Scientist: The target is a phosphopantetheine-binding protein from Nocardia: MAGIHEQLTALFVEDLRIERSRITPQTHLVADLGFDSLAFKITLSSIEARFAVKPPEQAAMECTTFDELALLVEECVRAQGVDRSVEPDAG

The starting nanobody, numbered sequentially, is: EVQLVESGGGLVQAGGSLRLSCAASGFTISGAITTWYRQAPGKEREWVAAIYGGGTTRYADSVKGRFTISRDNSKNTVYLQMNSLKPEDTAVYYCNVLRRGSDGSPDDYWGQGTQVTVSS

Structure prediction before any mutation:
């Protein structure tokens, strides 16, 4: 199944108009892509629209790289679905 | 070998406190997302608290103001300080660590859980 990393890449390409070649797990959001606080807010709005989660803005701005942002989204999706859909290794 | 080990659970009277530990070995928790979940018998698993890579914390409404999550990178351990415990907090508590994977997918680690029992 398509992971959060793949879906977030599509979001960056389609919604933020960032060339796919610039997106790797290690891509720096600020240093490589020039994100400022407005870009983070726009990105969070797109994340909410696509994933139905509202990551904390401060946690998103603390992310340095693309994969750190993907981890944040992953956790938020799991937090939202814990009572029904999350099936961790229980034991 | 990669392991997450929870500890610190036990039996406590209502109003009491416990401190849970989630110790990682074989990988570094710095920069990772660590989340506590809990599950009571016959109930769905509940998200409790998270500490994000940069240190921002989040709590479920049911525990906000009573529980505090923290991380000690030098000990490679995340803690859950639980104060003002209620019988409703009785559950097995699990820690989960999400960290960067080499292929862009997260590495996902779970502990085996630690029992917390709060007597009325």
């Amino acid at each position: 199944m398509a992971g959060i990393h793949e879906q977030l890449t599509a979001l960056f390409v389609e919604d933020l108009r960032i060339e796919r070649s610039r997106i790797t797990p290690q891509t720096h959001l600020v240093a490589d892509l020039g994100f400022d606080s407005l870009a983070f807010k726009i990105t969070l709005s797109s994340i909410e629209a696509r994933f139905a989660v509202k990551p904390p803005e401060q946690a998103a701005m603390e992310c340095t790289t693309f994969d750190e942002l993907a981890l944040l989204v992953e956790e938020c999706v799991r937090a939202q679905g814990v009572d029904r859909s999350v099936e961790p290794d229980a034991g | 070998e990669v392991q997450l080990v929870e500890s610190g659970g036990g039996l406590v009277q209502a109003g009491g406190s416990l401190r849970l530990s989630c110790a990682a070995s074989g990988f570094t928790i710095s920069g990772a997302i660590t989340t506590w979940y809990r599950q009571a018998p016959g109930k769905e698993r509940e998200w409790v608290a998270a500490i994000y890579g940069g240190g921002t914390t989040r709590y479920a409404d049911s525990v906000k103001g009573r529980f505090t999550i923290s991380r000690d990178n030098s000990k490679n351990t995340v803690y859950l300080q639980m104060n003002s415990l209620k019988p409703e907090d009785t559950a097995v508590y699990y820690c989960n660590v999400l960290r960067r994977g080499s292929d862009g997918s997260p590495d996902d680690y779970w502990g085996q859980g630690t029992q917390v029992t709060v007597s009325s």

Colleague: Every structure and binding effect here is computed rather than measured.

Scientist: The first step makes two binder replacements in CDR3, Leu98Phe and Arg100Pro. Would binding stay the same?

Colleague: Leu98 rests on the target's helical Leu71, Glu75 and Arg78, and Arg100 on its Asp67 and Glu68. Predicted binding falls sharply. No reliable pose emerges, so contacts cannot show which replacement is responsible.

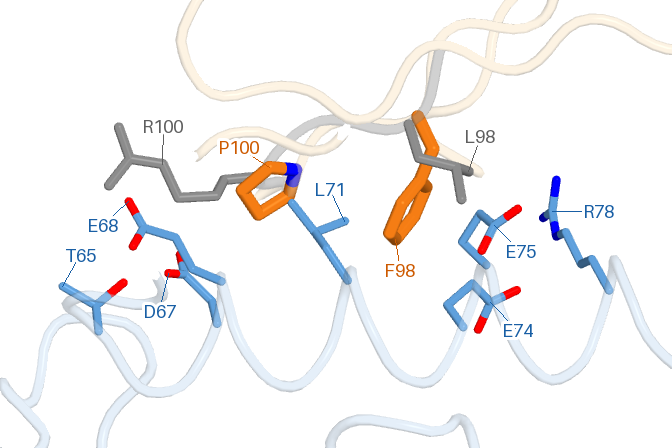
Leu98Phe and Arg100Pro overlaid on the earlier pose near target Asp67 and Leu71, with old side chains gray, new ones orange and target residues blue. Throughout, dashed lines are the polar contacts of just the one model drawn; some don't hold up in repeat predictions, and the text doesn't count them.

Scientist: Would Arg58Val, in CDR2, loosen the grip?

Colleague: Arg58 touches target Pro56 and forms a salt bridge with Glu75. The modelled grip tightens greatly, making this the current lead. The binder shifts, with Val58 against target Arg84 and Ser85. Binder Tyr52 gains a hydrogen bond to target Arg84, and binder Thr57 pairs backbones with target Glu87. Compact, strand-favoring valine probably accommodates this target strand better than a long, positive side chain.

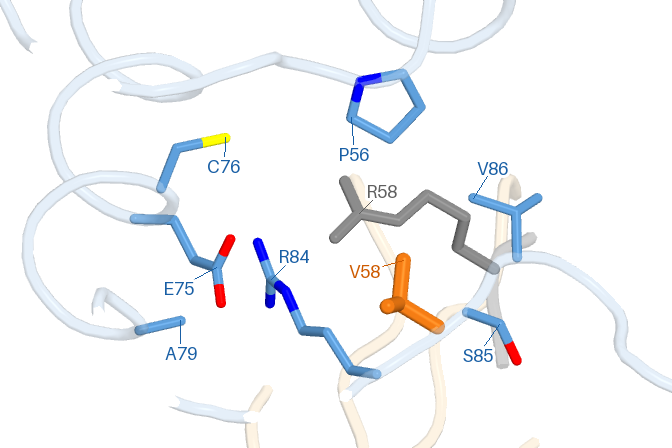
Arg58Val with target Pro56, Glu75, Arg84 and Ser85.

Scientist: Weaker or stronger with Tyr52Met and Thr56Ile, both in CDR2?

Colleague: Tyr52 nestles among target Pro56, Ala59, Leu72 and Glu75, hydrogen bonding to Glu75 and Arg84. Thr56 touches target Ala59 and Val86 and bonds to Glu62. Much weaker, by prediction, with no dependable pose. Losing both hydroxyl groups may contribute.

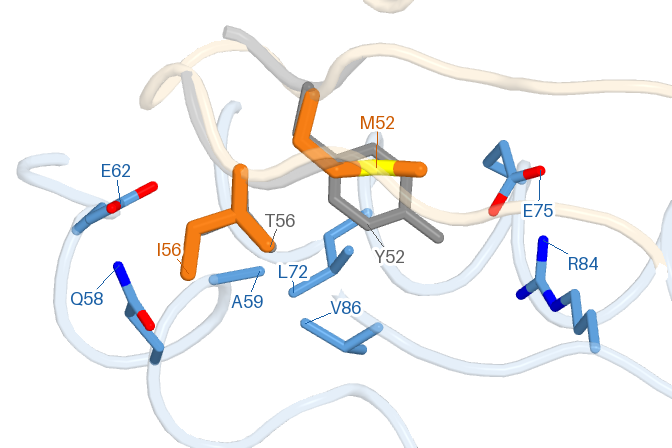
Tyr52Met and Thr56Ile overlaid on the earlier pose near target Glu62 and Glu75.

Scientist: Imagine the current lead with Tyr52Phe and, in CDR3, Arg99Tyr. How does affinity compare?

Colleague: Tyr52 holds those two hydrogen bonds, while Arg99 only grazes target Leu71. Expected affinity is far lower, and the placement is uncertain. Phenylalanine's missing hydroxyl is a plausible cause, though not isolated.

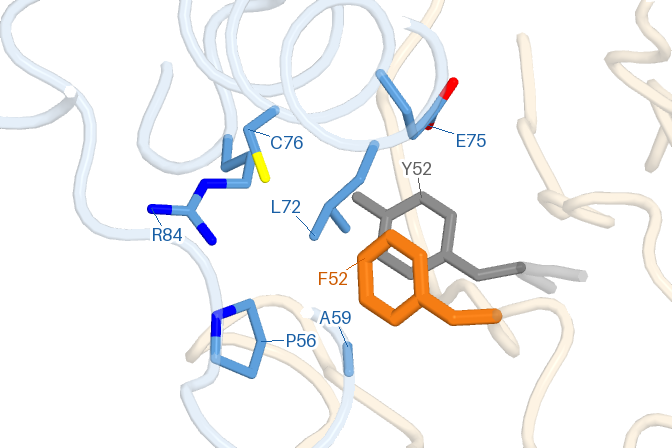
Tyr52Phe with target Leu72, Glu75 and Arg84.

Scientist: If Ile33Val in CDR1 and Tyr59Thr in CDR2 were the only differences, would binding hold steady?

Colleague: Ile33 lies against target Leu71 and Glu75, and Tyr59 pairs backbones with target Ser85. Computed binding increases, and both replacements join the current lead. Those contacts persist, Thr59 adds a hydrogen bond to target Glu87, and binder Asp61 gains one to target Ser85. The strand may fit better, but either replacement could be responsible.

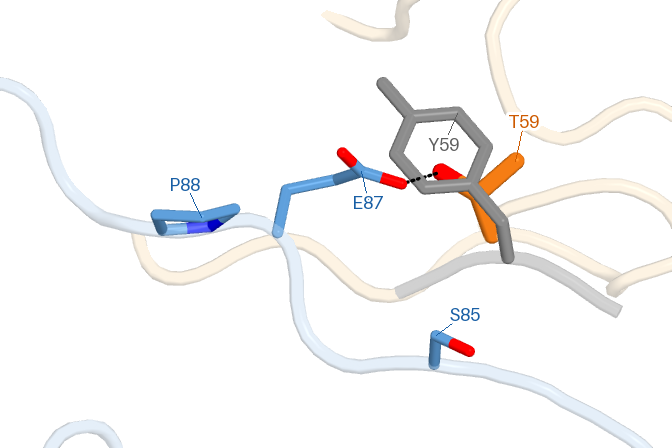
Tyr59Thr with target Ser85, Glu87 and Pro88.

Scientist: Would the reversal Thr59Tyr, with Ser105Gly in CDR3, cost any grip?

Colleague: Thr59 bonds to target Ser85 and Glu87, and Ser105 brushes target His5. The predicted grip is about the same, so neither is kept. Tyr59 retains the backbone pairing without the Glu87 hydrogen bond, suggesting that bond is dispensable.

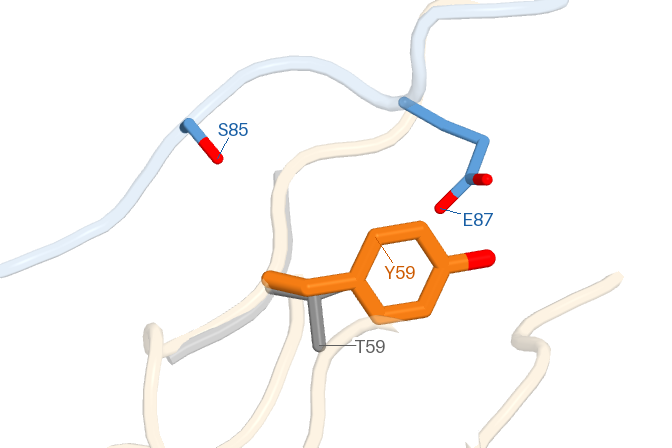
Thr59Tyr with target Ser85 and Glu87.

Scientist: Weaker or stronger with Arg99Gly alone?

Colleague: Arg99 hardly reaches target Leu71. Neither, as modelled, and the current lead stands. Glycine is equally marginal, so this side chain probably contributes little.

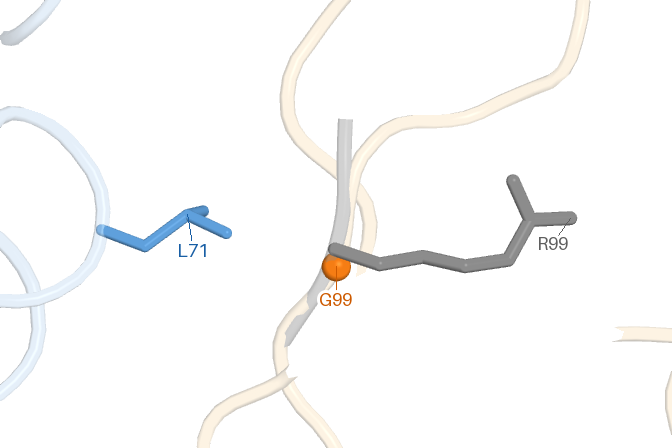
Arg99Gly with target Leu71.

Scientist: Picture Gly55Glu in CDR2 together with Leu98Pro. What happens to affinity?

Colleague: Gly55 skims target Glu62, while Leu98 now leans on target Glu74, Glu75 and Arg78. Predicted affinity drops steeply, with no trustworthy pose. Glutamate might repel Glu62, or proline might distort the base of CDR3.

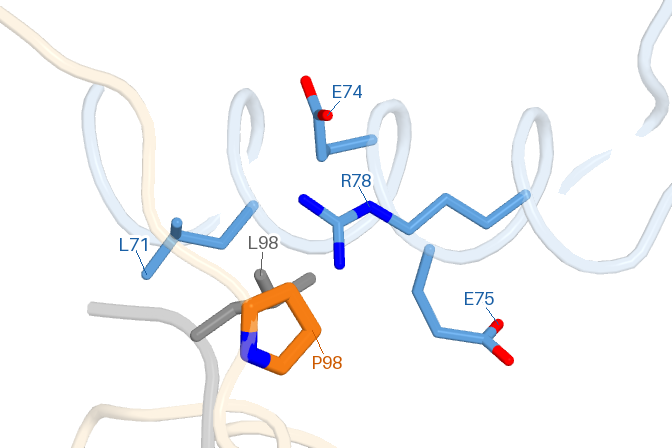
Leu98Pro overlaid on the earlier pose near target Glu74, Glu75 and Arg78.

Scientist: With Arg100Asp as the only difference, would binding remain the same?

Colleague: Arg100 now touches target Pro25 and Asp67. Yes, computed binding is roughly unchanged, and arginine stays. Asp100 makes a backbone hydrogen bond to target Asp67, perhaps offsetting the repulsion between their negative charges.

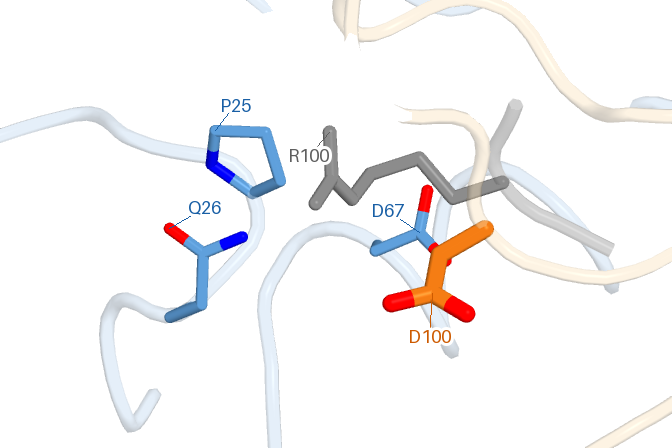
Arg100Asp with target Pro25, Gln26 and Asp67.

Scientist: Would a variant with Ala50Ile and Gly54Tyr in CDR2 lose its hold?

Colleague: Ala50 lightly contacts target Glu75, as Gly54 does target Glu62. Yes, the expected hold loosens greatly, and no convincing pose remains. There may be too little room for larger residues on either side of binder Tyr52.

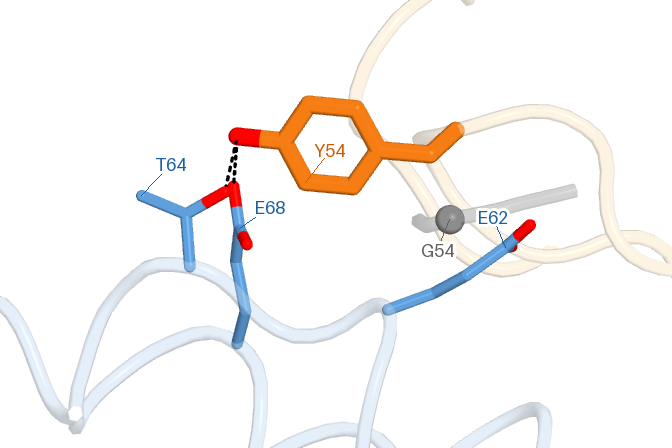
Gly54Tyr with target Glu62, Thr64 and Glu68.

Scientist: Stronger or weaker with just Tyr52Ile?

Colleague: Tyr52 covers target Pro56, Ala59 and Leu72 while bonding to Glu75 and Arg84. Predicted binding is far weaker, without a settled pose. Here the loss belongs to position 52 alone. Isoleucine is hydrophobic, but presumably cannot stand in for a flat ring with a polar tip.

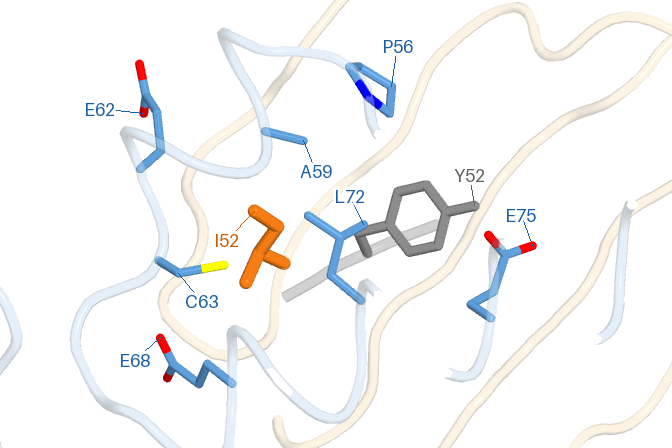
Tyr52Ile with target Pro56, Ala59, Leu72 and Glu75.

Scientist: Imagine Tyr52Gln with Arg100Phe. How would affinity compare?

Colleague: Tyr52 occupies that same site, and Arg100 meets target Pro25 and Asp67. Modelled affinity is much lower, and the arrangement is unresolved. Glutamine can hydrogen bond but probably misses the ring's packing, although Phe100 may also hurt.

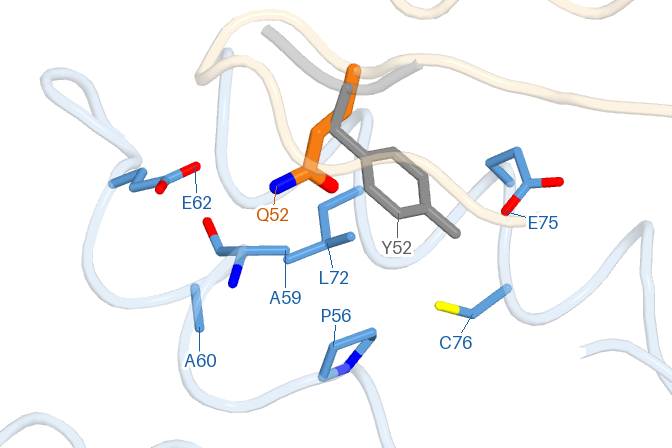
Tyr52Gln overlaid on the earlier pose near target Pro56, Leu72 and Glu75.

Scientist: Would binding be unchanged with Gly31Arg in CDR1 and Gly55Leu?

Colleague: Gly31 scarcely meets target Glu68 and Leu71, and Gly55 skims target Glu62. Predicted binding increases, and both enter the current lead. Arg31 forms a salt bridge with target Glu68 and hydrogen bonds to Thr64 and the Glu62 backbone. Leu55 bonds to target Glu62 through its own backbone. A positive charge plausibly suits this acidic patch, though the step does not separate the two replacements.

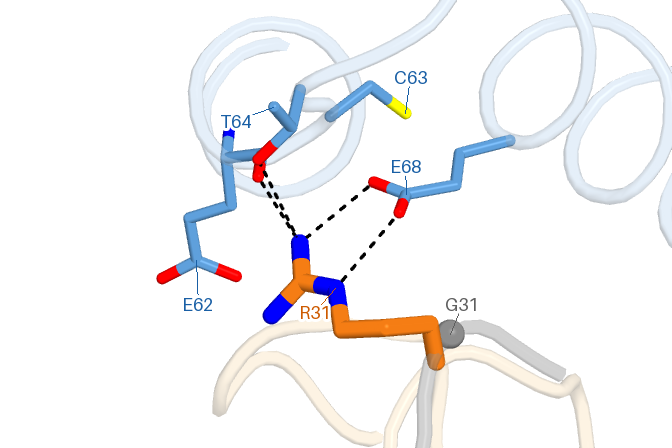
Gly31Arg with target Glu62, Thr64 and Glu68.

Scientist: Would Gly54Ser and Thr57Arg, both in CDR2, loosen the grip?

Colleague: Gly54 grazes target Glu62, and Thr57 pairs backbones with target Glu87. Yes, the computed grip loosens. Ser54 presses on Glu62, while Arg57 keeps the pairing and adds a bond to the backbone of target Pro88. However, binder Arg31, Leu55 and Thr56 each lose a hydrogen bond, which may outweigh those gains.

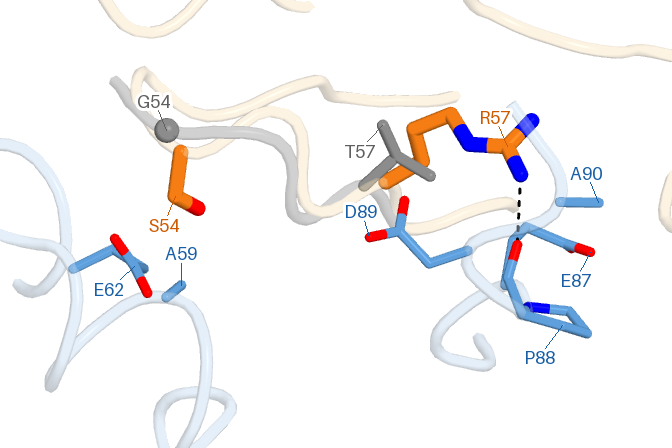
Thr57Arg and Gly54Ser with target Glu62, Glu87 and Pro88.

Scientist: Weaker or stronger with Leu55Phe and Arg100His?

Colleague: Leu55's backbone bonds to target Glu62, and Arg100 touches target Pro25 and Asp67. Neither, by prediction, so the current lead stays. His100 hydrogen bonds to Asp67, and Phe55 keeps the backbone bond, which apparently does not require leucine.

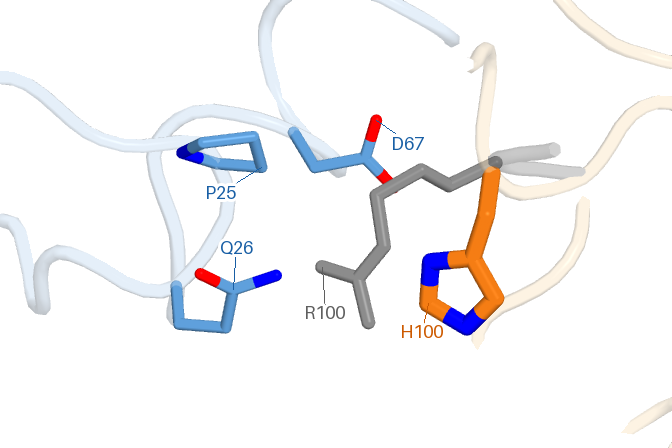
Arg100His with target Pro25, Gln26 and Asp67.

Scientist: Suppose the binder differs by Thr35Tyr in CDR1 and Leu55Arg. Where does affinity land?

Colleague: Thr35 just reaches target Glu75, and Leu55 has its bond to target Glu62. Expected affinity is far lower, with no credible pose. Tyrosine could crowd the target helix, but Arg55 cannot be excluded.

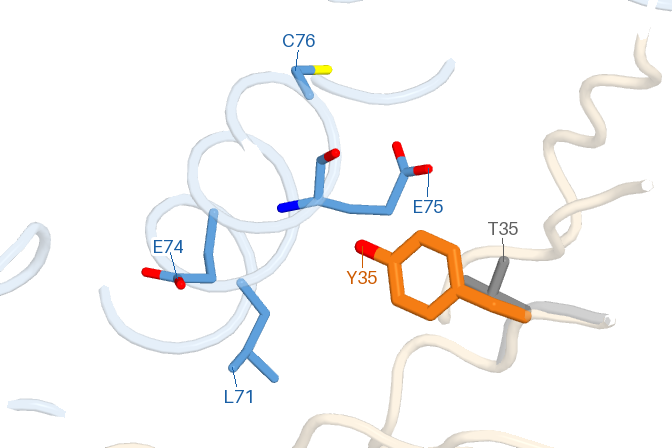
Thr35Tyr overlaid on the earlier pose near target Leu71 and Glu75.

Scientist: With only Val33Thr and Gly54Leu, would binding stay level?

Colleague: Val33 sits against target Leu71 and Glu75, and Gly54 brushes target Glu62. No, modelled binding decreases greatly. Leu54 packs against Glu62 and bonds to it through the backbone, but Thr33 loses Leu71, and binder Arg31 loses its packing on target Glu68. A polar group may suit Leu71 poorly, or bulk at 54 may displace the loops.

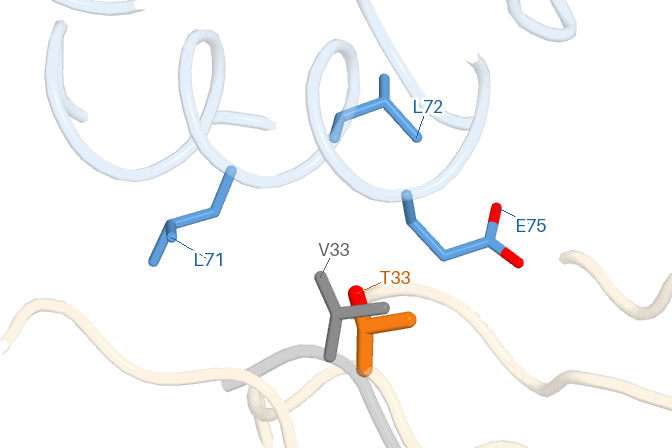
Val33Thr with target Leu71, Leu72 and Glu75.

Scientist: Would Arg99Met with Arg100His give up any grip?

Colleague: Arg99 grazes target Leu71, and Arg100 rests on target Pro25 and Asp67. The predicted grip is similar, and neither is carried forward. Met99 remains peripheral and His100 bonds to Asp67, again suggesting that neither positive charge is needed.

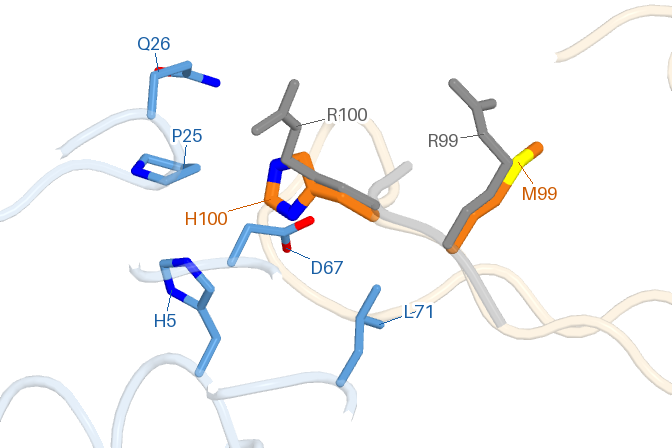
Arg100His and Arg99Met with target Pro25, Asp67 and Leu71.

Scientist: Weaker or stronger with Tyr52Phe and, in CDR3, Gly104Asp?

Colleague: Tyr52 bonds to target Glu75 and Arg84, while Gly104 skirts target His5 and Pro25. Much weaker, as computed. Phe52 keeps the ring's packing but loses both bonds, and binder Thr57 and Thr59 lose their backbone pairing with the target. Asp104 stays marginal. The hydroxyl may help anchor the target strand, though Asp104 could share the blame.

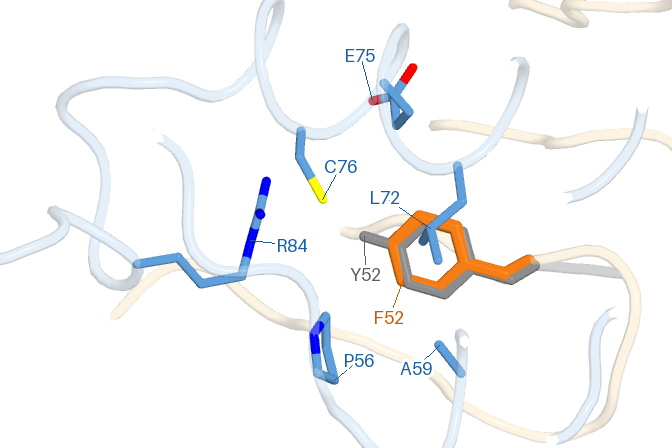
Tyr52Phe with target Pro56, Leu72, Glu75 and Arg84.

Scientist: Which design comes out best overall?

Colleague: The one carrying Gly31Arg, Ile33Val, Gly55Leu, Arg58Val and Tyr59Thr, which has a confidently modelled interface and far better predicted binding than the start: EVQLVESGGGLVQAGGSLRLSCAASGFTISRAVTTWYRQAPGKEREWVAAIYGGLTTVTADSVKGRFTISRDNSKNTVYLQMNSLKPEDTAVYYCNVLRRGSDGSPDDYWGQGTQVTVSS

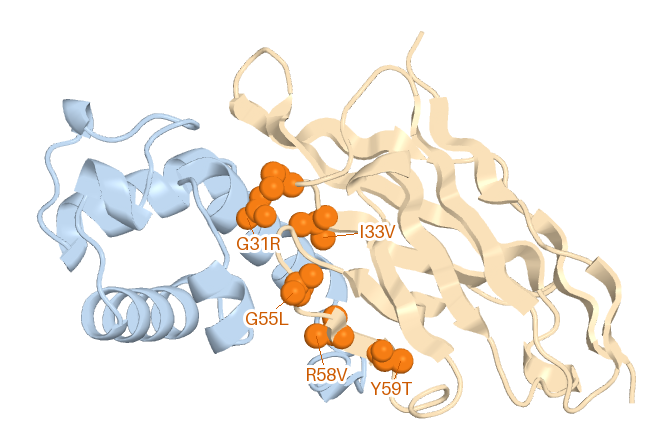
The final complex, with the target pale blue, the binder pale orange and side chains that differ from the start as orange spheres.

Scientist: What does this target want from a binder?

Colleague: The predictions favor tyrosine at binder position 52, its ring on target Pro56, Ala59 and Leu72 and its hydroxyl between Glu75 and Arg84. They favor valine over arginine at 58, with binder Thr57 and Thr59 pairing backbones with target Glu87 and Ser85.

With less certainty, because those replacements come in pairs, they favor aliphatic side chains at binder 33 and 98 against the target helix, arginine at 31 beside target Glu68, and hydrogen bonds from binder Thr56 and the backbone of 55 to target Glu62. Binder positions 99 and 100 tolerate several substitutes. The predictions argue against replacing Tyr52, and more tentatively against enlarging binder residues 35, 50 or 54, or putting proline at 98 or 100.